# Fitting a minibinder to the 4Fe-S subunit of nitrite reductase

Target, the probable electron transfer 4Fe-S subunit of nitrite reductase (possibly one domain of it): MKLVKINEDNCVYCHLCEVACKTEHSVSKDIIKAVKKENVLSRCTAEFNYPYSASIMCRHCDDAPCIFACQNGSMHRDERGYVVVDQDTCVGCWMCVMVCPYGVIKQGENKDWGLSVKCDMCPDRSIPACVEACPNEALTFEEL

Starting binder, 77 residues: GEEELLNSIETLKEEILKEDSSEEVKEIIKEIDELDIYDEDVEDEINNLADKIEDPETKEKLKSLAKIIYLFKILFV

In silico complex, binder last:
Amino acid sequence: MKLVKINEDNCVYCHLCEVACKTEHSVSKDIIKAVKKENVLSRCTAEFNYPYSASIMCRHCDDAPCIFACQNGSMHRDERGYVVVDQDTCVGCWMCVMVCPYGVIKQGENKDWGLSVKCDMCPDRSIPACVEACPNEALTFEEL
Amino acid sequence: GEEELLNSIETLKEEILKEDSSEEVKEIIKEIDELDIYDEDVEDEINNLADKIEDPETKEKLKSLAKIIYLFKILFV
Repeated sequence: MKLVKINEDNCVYCHLCEVACKTEHSVSKDIIKAVKKENVLSRCTAEFNYPYSASIMCRHCDDAPCIFACQNGSMHRDERGYVVVDQDTCVGCWMCVMVCPYGVIKQGENKDWGLSVKCDMCPDRSIPACVEACPNEALTFEEL
Repeated sequence: GEEELLNSIETLKEEILKEDSSEEVKEIIKEIDELDIYDEDVEDEINNLADKIEDPETKEKLKSLAKIIYLFKILFV
């Protein structure tokens, strides 16, 4: 099963991964509308902690604490084996946010853009949007 | 912010040159350095310059400079 590998030494802190993630998860699929007009959250975050930077996102853990904490099964593994959120059944209790050891689950505003928002490994793409957008191989898509 | 995005452009140029120090790539980056990032056509000019490079990895990194400049312009211009 392929995952996004984070190569910290390669990150140039350009935020293209965040913009690509927002665009992929937008209604319009348009970079300007996704960034300026839609309430879509990026599911990766470029973090800076001098002297390094990296984009962080869900690691799709084997023993996912977020699945265990989810009381109604909204957080689950899909047929690809990735951890995803069923936004139709999510009630925004935030238990998954509290238990994630990496802090990569975001609190969304409403069901239109999601309540529990995290990386879903881009089910409509062969290569994750963040990996494709990364200019210096700080994010790669490979067997870990 | 604005300054970090501009700094990322310079950092990527340095990474490109570290991986490919050929005179052809150096000249392309020098030409890119002479462009006005506020010009309407700058992204197309960078893409045209990048297309002169045969190595697909280096070509795509050069095109990513145009993408970062585009992002800078939609956010801060």

The site includes a target loop from Val12 to His15, helical Leu16 and Val19, a second helical patch of Ile31, Ile32, Val35 and Lys36, and a loop carrying Pro135, Asn136 and Glu137. The binder meets it with helices 1 and 4. Every structure and outcome here comes from a prediction model, and no binding has been measured.

Edits always refer to the binder. Each step is built on the running best and compared with it.

## Helices 1 and 4 across the site

Step 1, E4S+E15L+I68Y+I74D, sharply reduces predicted binding. In the starting design, binder Glu4 and Glu15 hydrogen-bond to target His15 and Asn136, respectively. Binder Ile68 rests on target Cys14 and Leu16, and binder Ile74 on target Ile31 and Ile32. The variant cannot be placed reliably. Aspartate seems a poor partner for isoleucines, but any of these edits could contribute.

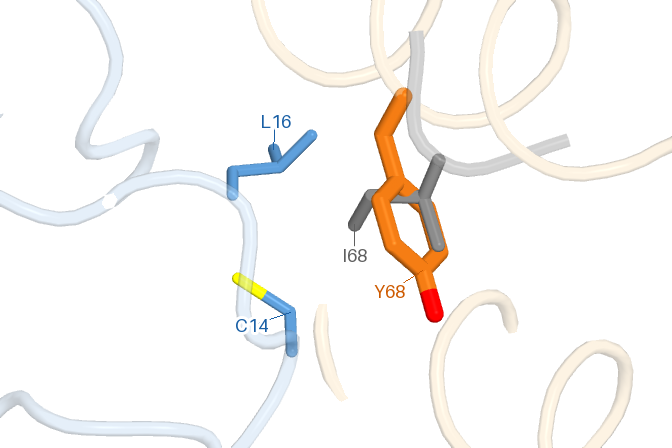
I68Y beside target Cys14 and Leu16, with the old side chain in gray, the new one in orange and target residues in blue. Throughout, dashed lines are the polar contacts of just the one model drawn; the text counts only contacts that most of the models share.

With T11S+Y70K in step 2, predicted binding is essentially unchanged. Binder Ser11 keeps threonine's contact with target Val12, while Lys70 only brushes target Ile31, where tyrosine lay against it. Binder Leu71 picks up target His15. The threonine methyl and tyrosine ring both look dispensable, but the starting design remains the running best.

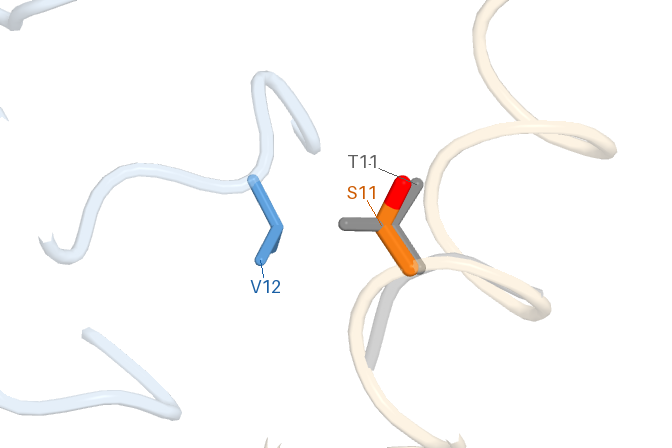
T11S next to target Val12.

Step 3 tries S8L+E15Y, and predicted affinity is far lower. Binder Ser8 sits against target Cys14, and binder Glu15 offers target Asn136 a hydrogen-bonding carboxylate. Both replacements are bulkier, so crowding is plausible, though there is no dependable pose in which to check.

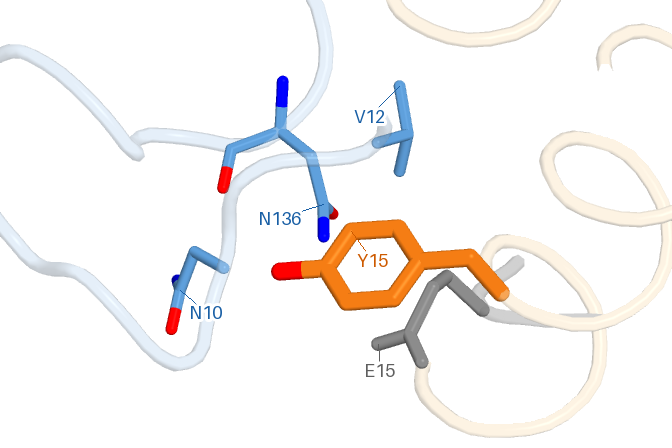
E15Y near target Asn10, Val12 and Asn136, with the variant laid onto the earlier design's pose.

E4I+L5M+E15Q+S64W, step 4, is computed to be strongly unfavorable, and the docking becomes uncertain. Binder Glu4 and Leu5 normally meet the target's Tyr13–His15 stretch, and binder Ser64 lies against target Pro135. Tryptophan needs much more room than serine, but isoleucine also removes a hydrogen-bonding group and Gln15 a charge, so the cause stays open.

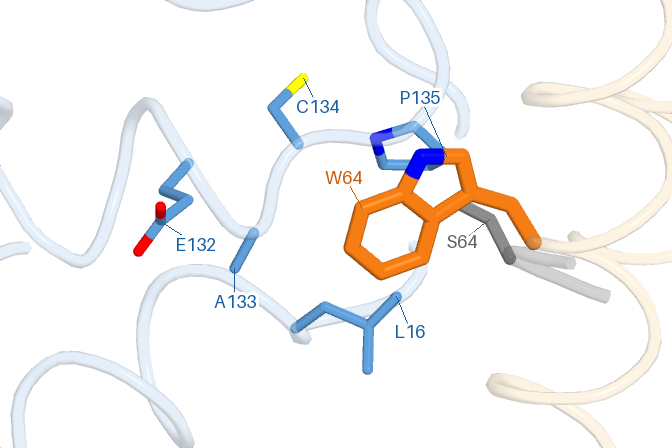
S64W among target Leu16 and the stretch from Glu132 to Pro135.

## The Asn136–Glu137 edge and the periphery

Step 5 makes E19K+D20N, and predicted binding is improved. Neither binder position had a persistent target contact. Now Lys19, on helix 1, forms a salt bridge with target Glu137, as does binder Lys61, while loop residue Asn20 stays out of contact. Shedding two acids and adding a base probably suits this acidic edge, although the edits are not tested separately. This becomes the running best.

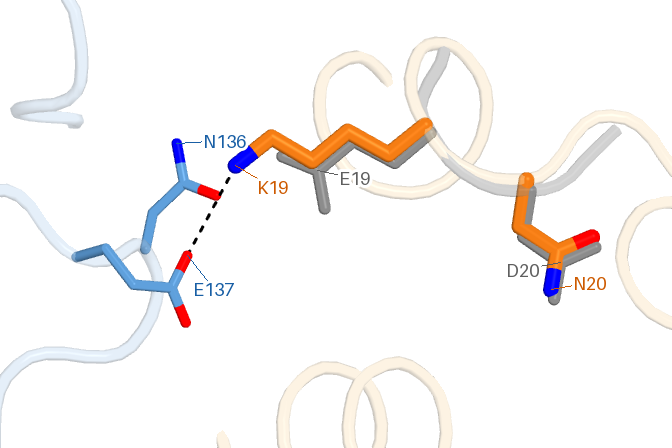
E19K+D20N near target Asn136 and Glu137.

Predicted affinity is higher again after step 6, E4S+I28V+K61M+Y70H. Binder Ser4 loses the hydrogen bond to target His15 and only skims target Tyr13. Binder Met61 gives up the Glu137 salt bridge and grazes target Pro135 and Asn136. Binder His70 has a lighter hold on target Ile31 than tyrosine did, and Val28, in helix 2, is outside the interface. Binder Lys19 gains a hydrogen bond to target Asn136, but with so much contact lost, the improvement is hard to explain. All four edits carry forward.

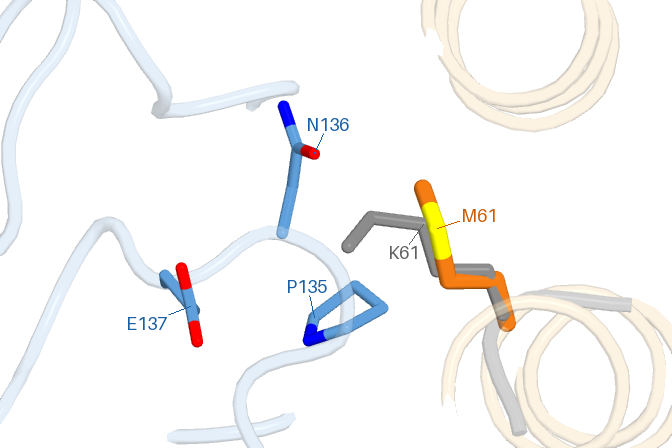
K61M beside target Pro135, Asn136 and Glu137.

Step 7, E14K+K59Q+F72L, is computed to be favorable and becomes the running best. Binder position 14 is on helix 1, and 59 and 72 are on helix 4. None has a lasting target contact before or after. An effect on the binder's own packing or charge is conceivable, but the contacts give no explanation.

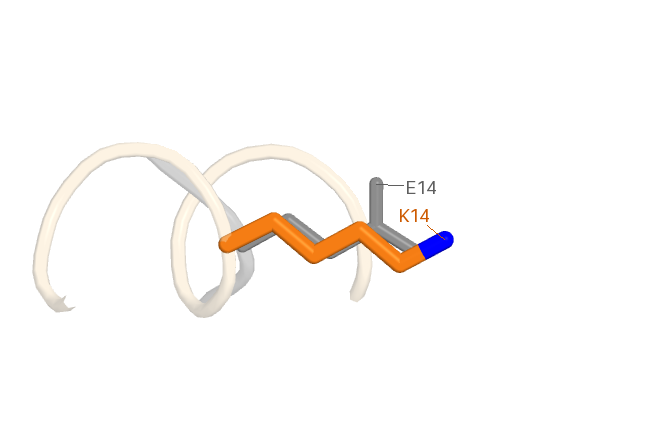
E14K, with no target residue close enough to be drawn.

## Around the target's Val12 and Asn136

For S4Q+E15M in step 8, predicted binding is greatly reduced. Binder Gln4 adds hydrogen bonds to target His15 and the Tyr13 backbone, and binder Leu71 gains contact with target Leu16. Binder Met15 lies against target Val12 and Asn136 but loses glutamate's hydrogen bond to the latter. Binder Lys19 also loses its salt bridge to target Glu137. The losses at this polar edge apparently outweigh the gains.

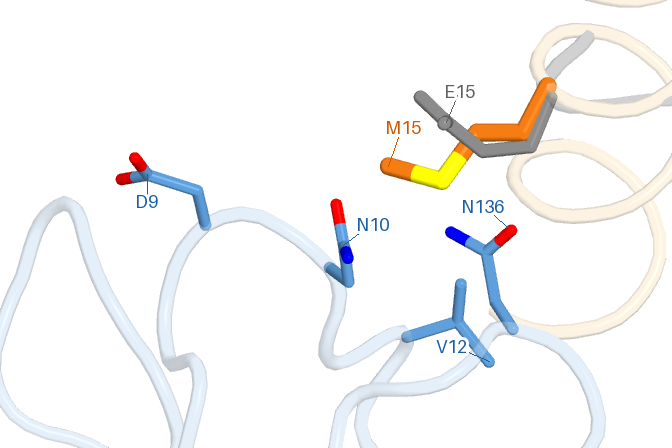
E15M near target Asp9, Asn10, Val12 and Asn136.

Step 9, L5M+T11Y+L75Y, gives lower predicted affinity. Binder Met5 keeps little of leucine's contact with target Cys14. Binder Tyr11 still meets target Val12, and Tyr75 settles against target Val35, which leucine hardly reached. The looser fit at Cys14 may be the cost, though either added ring could also be responsible.

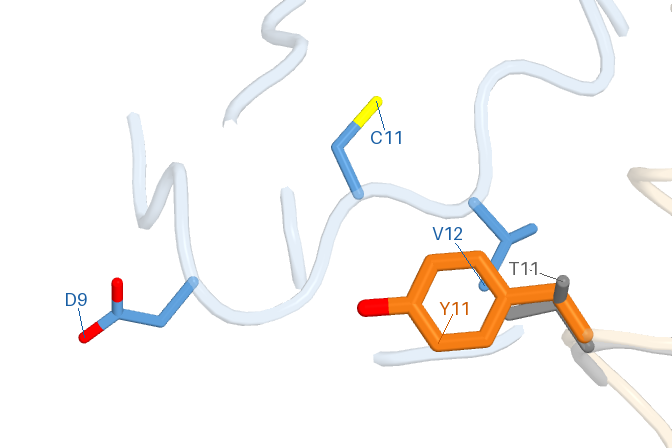
T11Y beside target Asp9, Cys11 and Val12.

E15L+E57R is computed to be highly unfavorable in step 10. Binder Glu57 sat near the like charge of target Glu137, whereas Arg57 lies against that residue and hydrogen-bonds to the target's Pro135 backbone. That looks helpful, and binder Leu71 again gains target Leu16. However, binder Leu15 makes only glancing contact with target Val12 and Asn136, with no hydrogen bond, and binder Lys19 loses its salt bridge. The parallel with step 8 suggests that Glu15 helps organize this edge.

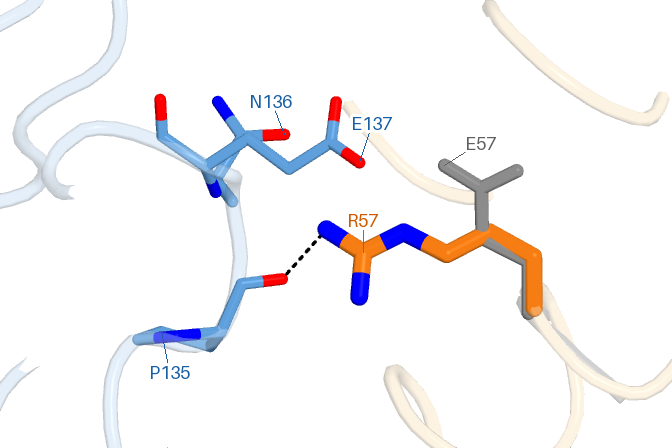
E57R beside target Pro135, Asn136 and Glu137.

Step 11 combines E15Q+I74E, and predicted affinity is much lower. Binder Gln15 preserves the hydrogen bond to target Asn136, so that bond alone does not secure a good outcome. In the running best, binder Ile74 spans target Ile31, Ile32, Val35 and Lys36. Glu74 retains only the Ile32 contact and a backbone hydrogen bond to Lys36, and binder Leu71 slips off target His15. Lost nonpolar packing is a likely cost, though the missing charge at binder position 15 may matter too.

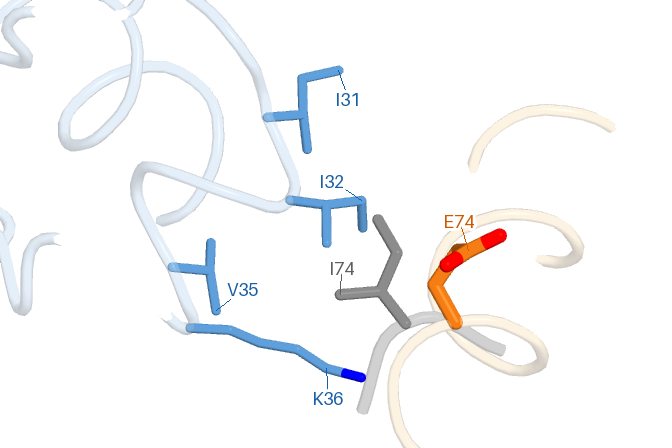
I74E among target Ile31, Ile32, Val35 and Lys36.

## The Cys14–Leu16 surface and the Ile31–Lys36 patch

Predicted binding is severely reduced by step 12, S8M+T11F+E15S+I68S, which yields no trustworthy pose. In the running best, binder Ser8 hydrogen-bonds to the backbone of target Val12 and Tyr13, something a methionine side chain cannot reproduce. Binder Phe11 adds bulk by target Val12, while the serines shorten the side chains facing target Asn136 and Leu16. The individual effects cannot be separated.

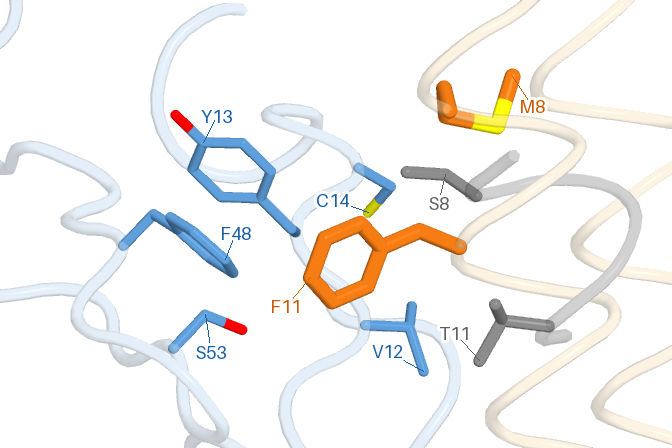
S8M+T11F near target Val12, Tyr13, Cys14, Phe48 and Ser53.

In step 13, I68K+L75K, predicted affinity is far lower, and the model cannot settle on a binding mode. Binder Leu75 has only marginal contact with target Val35, whereas binder Ile68 covers target Cys14 and Leu16. A charge on that nonpolar surface is the likelier problem, though this remains an inference.

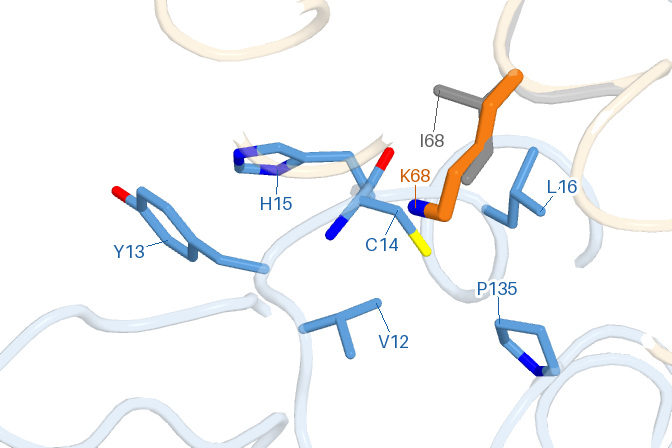
I68K near target Cys14, His15, Leu16 and Pro135, with the variant laid onto the earlier design's pose.

Step 14, S4G+E57G+I68T+I74L, is computed to be very unfavorable, leaving the pose in doubt. Threonine makes the binder's contact with target Cys14 and Leu16 smaller and more polar, and leucine shifts the branching of the side chain facing target Ile31 and Ile32. The glycines remove little contact but may destabilize both binder helices.

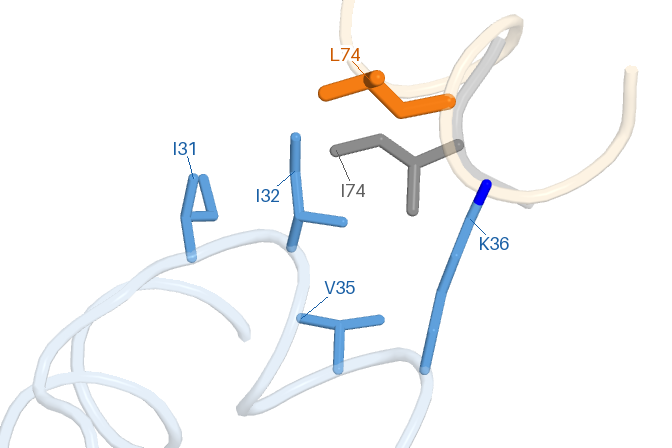
I74L against target Ile31, Ile32, Val35 and Lys36.

With H70I+I74M in step 15, predicted binding is heavily reduced, and no reliable complex emerges. Binder His70 only brushes target Ile31, and that position has already tolerated tyrosine and lysine. Suspicion therefore falls more on binder position 74, where flexible methionine may not reproduce isoleucine's compact fit across the patch.

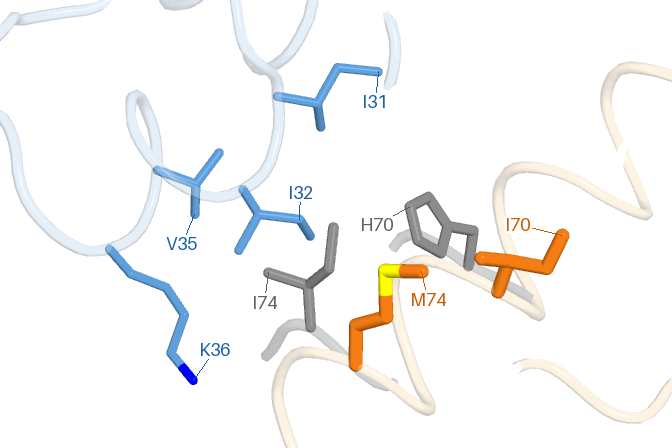
H70I+I74M by target Ile31, Ile32, Val35 and Lys36.

T11F+I74W, step 16, gives much lower predicted affinity and an unresolved placement. Large rings replace binder Thr11, at target Val12, and binder Ile74, at the Ile31–Lys36 patch. Either could crowd the interface. Taken with the leucine and methionine variants, this suggests that position 74 needs a particular shape as well as hydrophobicity.

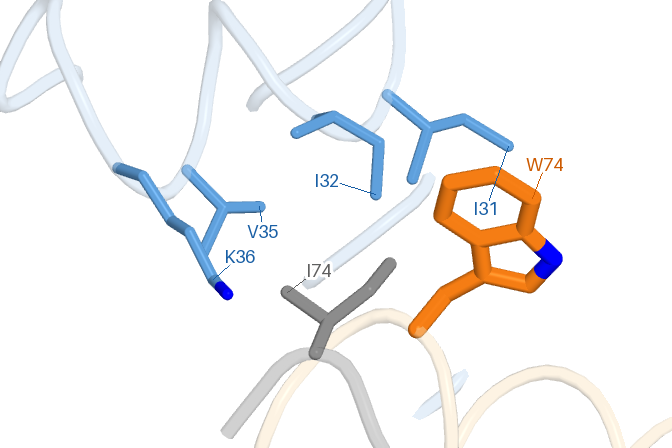
I74W at target Ile31, Ile32, Val35 and Lys36.

## Around the target's Pro135

Step 17, T58I+M61K, leaves predicted binding about the same. Binder position 58, on helix 4, stays clear of the target. Where Met61 made slight contact, the restored Lys61 hydrogen-bonds to target Asn136 and the Pro135 backbone and forms a salt bridge with Glu137. Meanwhile, binder Lys19 loses its hydrogen bond to Asn136, so the lysines may partly substitute for each other. The running best keeps Thr58 and Met61.

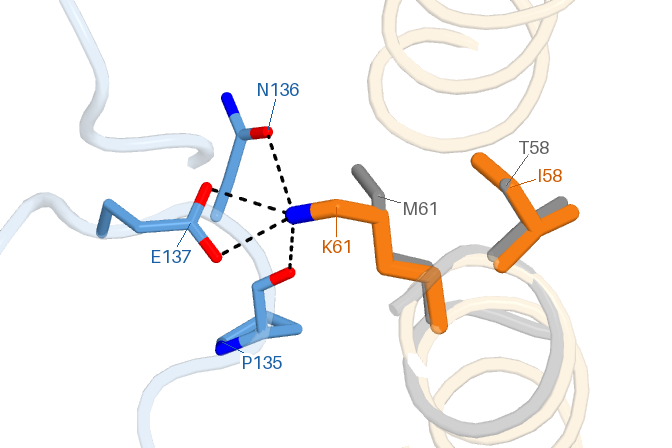
T58I+M61K near target Pro135, Asn136 and Glu137.

Step 18 makes S4R+L12V+I68K, and predicted binding is markedly reduced, with no credible pose. Valine shortens binder Leu12, which rests on target Pro135, and arginine adds bulk and charge near target Tyr13. Binder Lys68 again replaces the nonpolar partner of target Cys14 and Leu16. Sharing that edit with step 13 strengthens the case against it without isolating it.

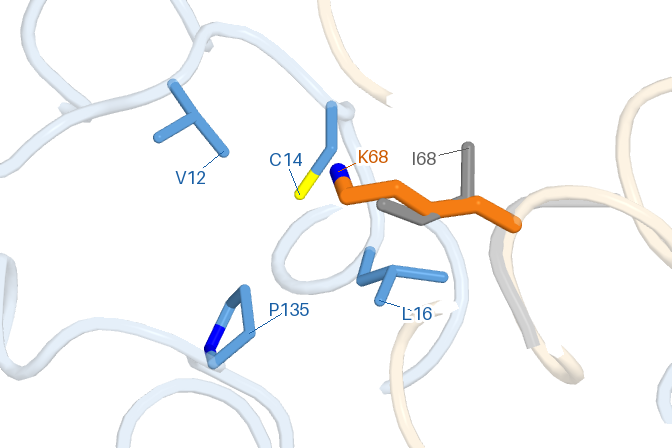
I68K near target Val12, Cys14, Leu16 and Pro135, with the variant laid onto the earlier design's pose.

## What the target asks of a binder

The overall best is the step 7 design, carrying E4S+E14K+E19K+D20N+I28V+K59Q+K61M+Y70H+F72L. Its predicted binding is greatly improved over the start, and its interface is modelled with confidence.

Final binder: GEESLLNSIETLKKEILKKNSSEEVKEVIKEIDELDIYDEDVEDEINNLADKIEDPETQEMLKSLAKIIHLLKILFV

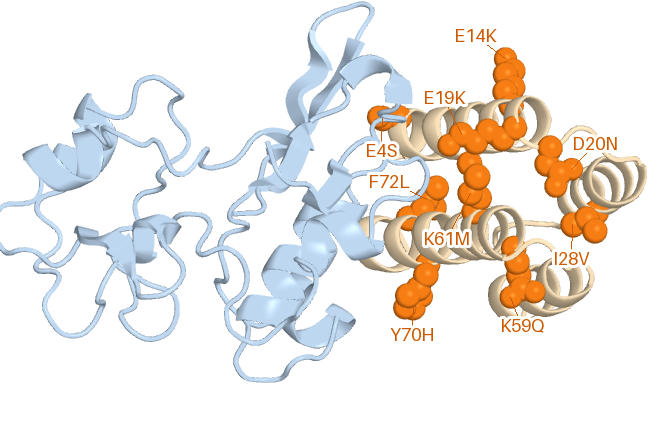
The whole final complex, with the target in pale blue, the binder in pale orange and side chains that differ from the start as orange spheres.

On helix 4, the predictions favor compact, branched hydrophobic side chains: Ile68 on target Cys14 and Leu16, and Ile74 across target Ile31, Ile32, Val35 and Lys36. Between them, binder Leu71 meets target His15 and Val19, and binder Lys67 lies along target Leu16. Small Ser64 fits beside target Pro135.

On helix 1, they favor Leu5 at target Cys14, Leu12 at target Pro135, a small hydrogen-bonding Ser8 against the target's Val12–Tyr13 backbone, and threonine or serine at position 11. The polar edge suits binder Glu15 paired with target Asn136, and binder Lys19 reaching both Asn136 and Glu137. Binder positions 4, 61 and 70 appear more forgiving.

The predictions argue against bulky side chains at binder positions 8, 11 and 64, and against replacing Glu15, Ile68 or Ile74, even with something similar. Every variant that alters one of those three fares far worse, although each carries other edits too. New contacts elsewhere do not make up the loss in these models, so the favored approach is to preserve those residues and vary their surroundings.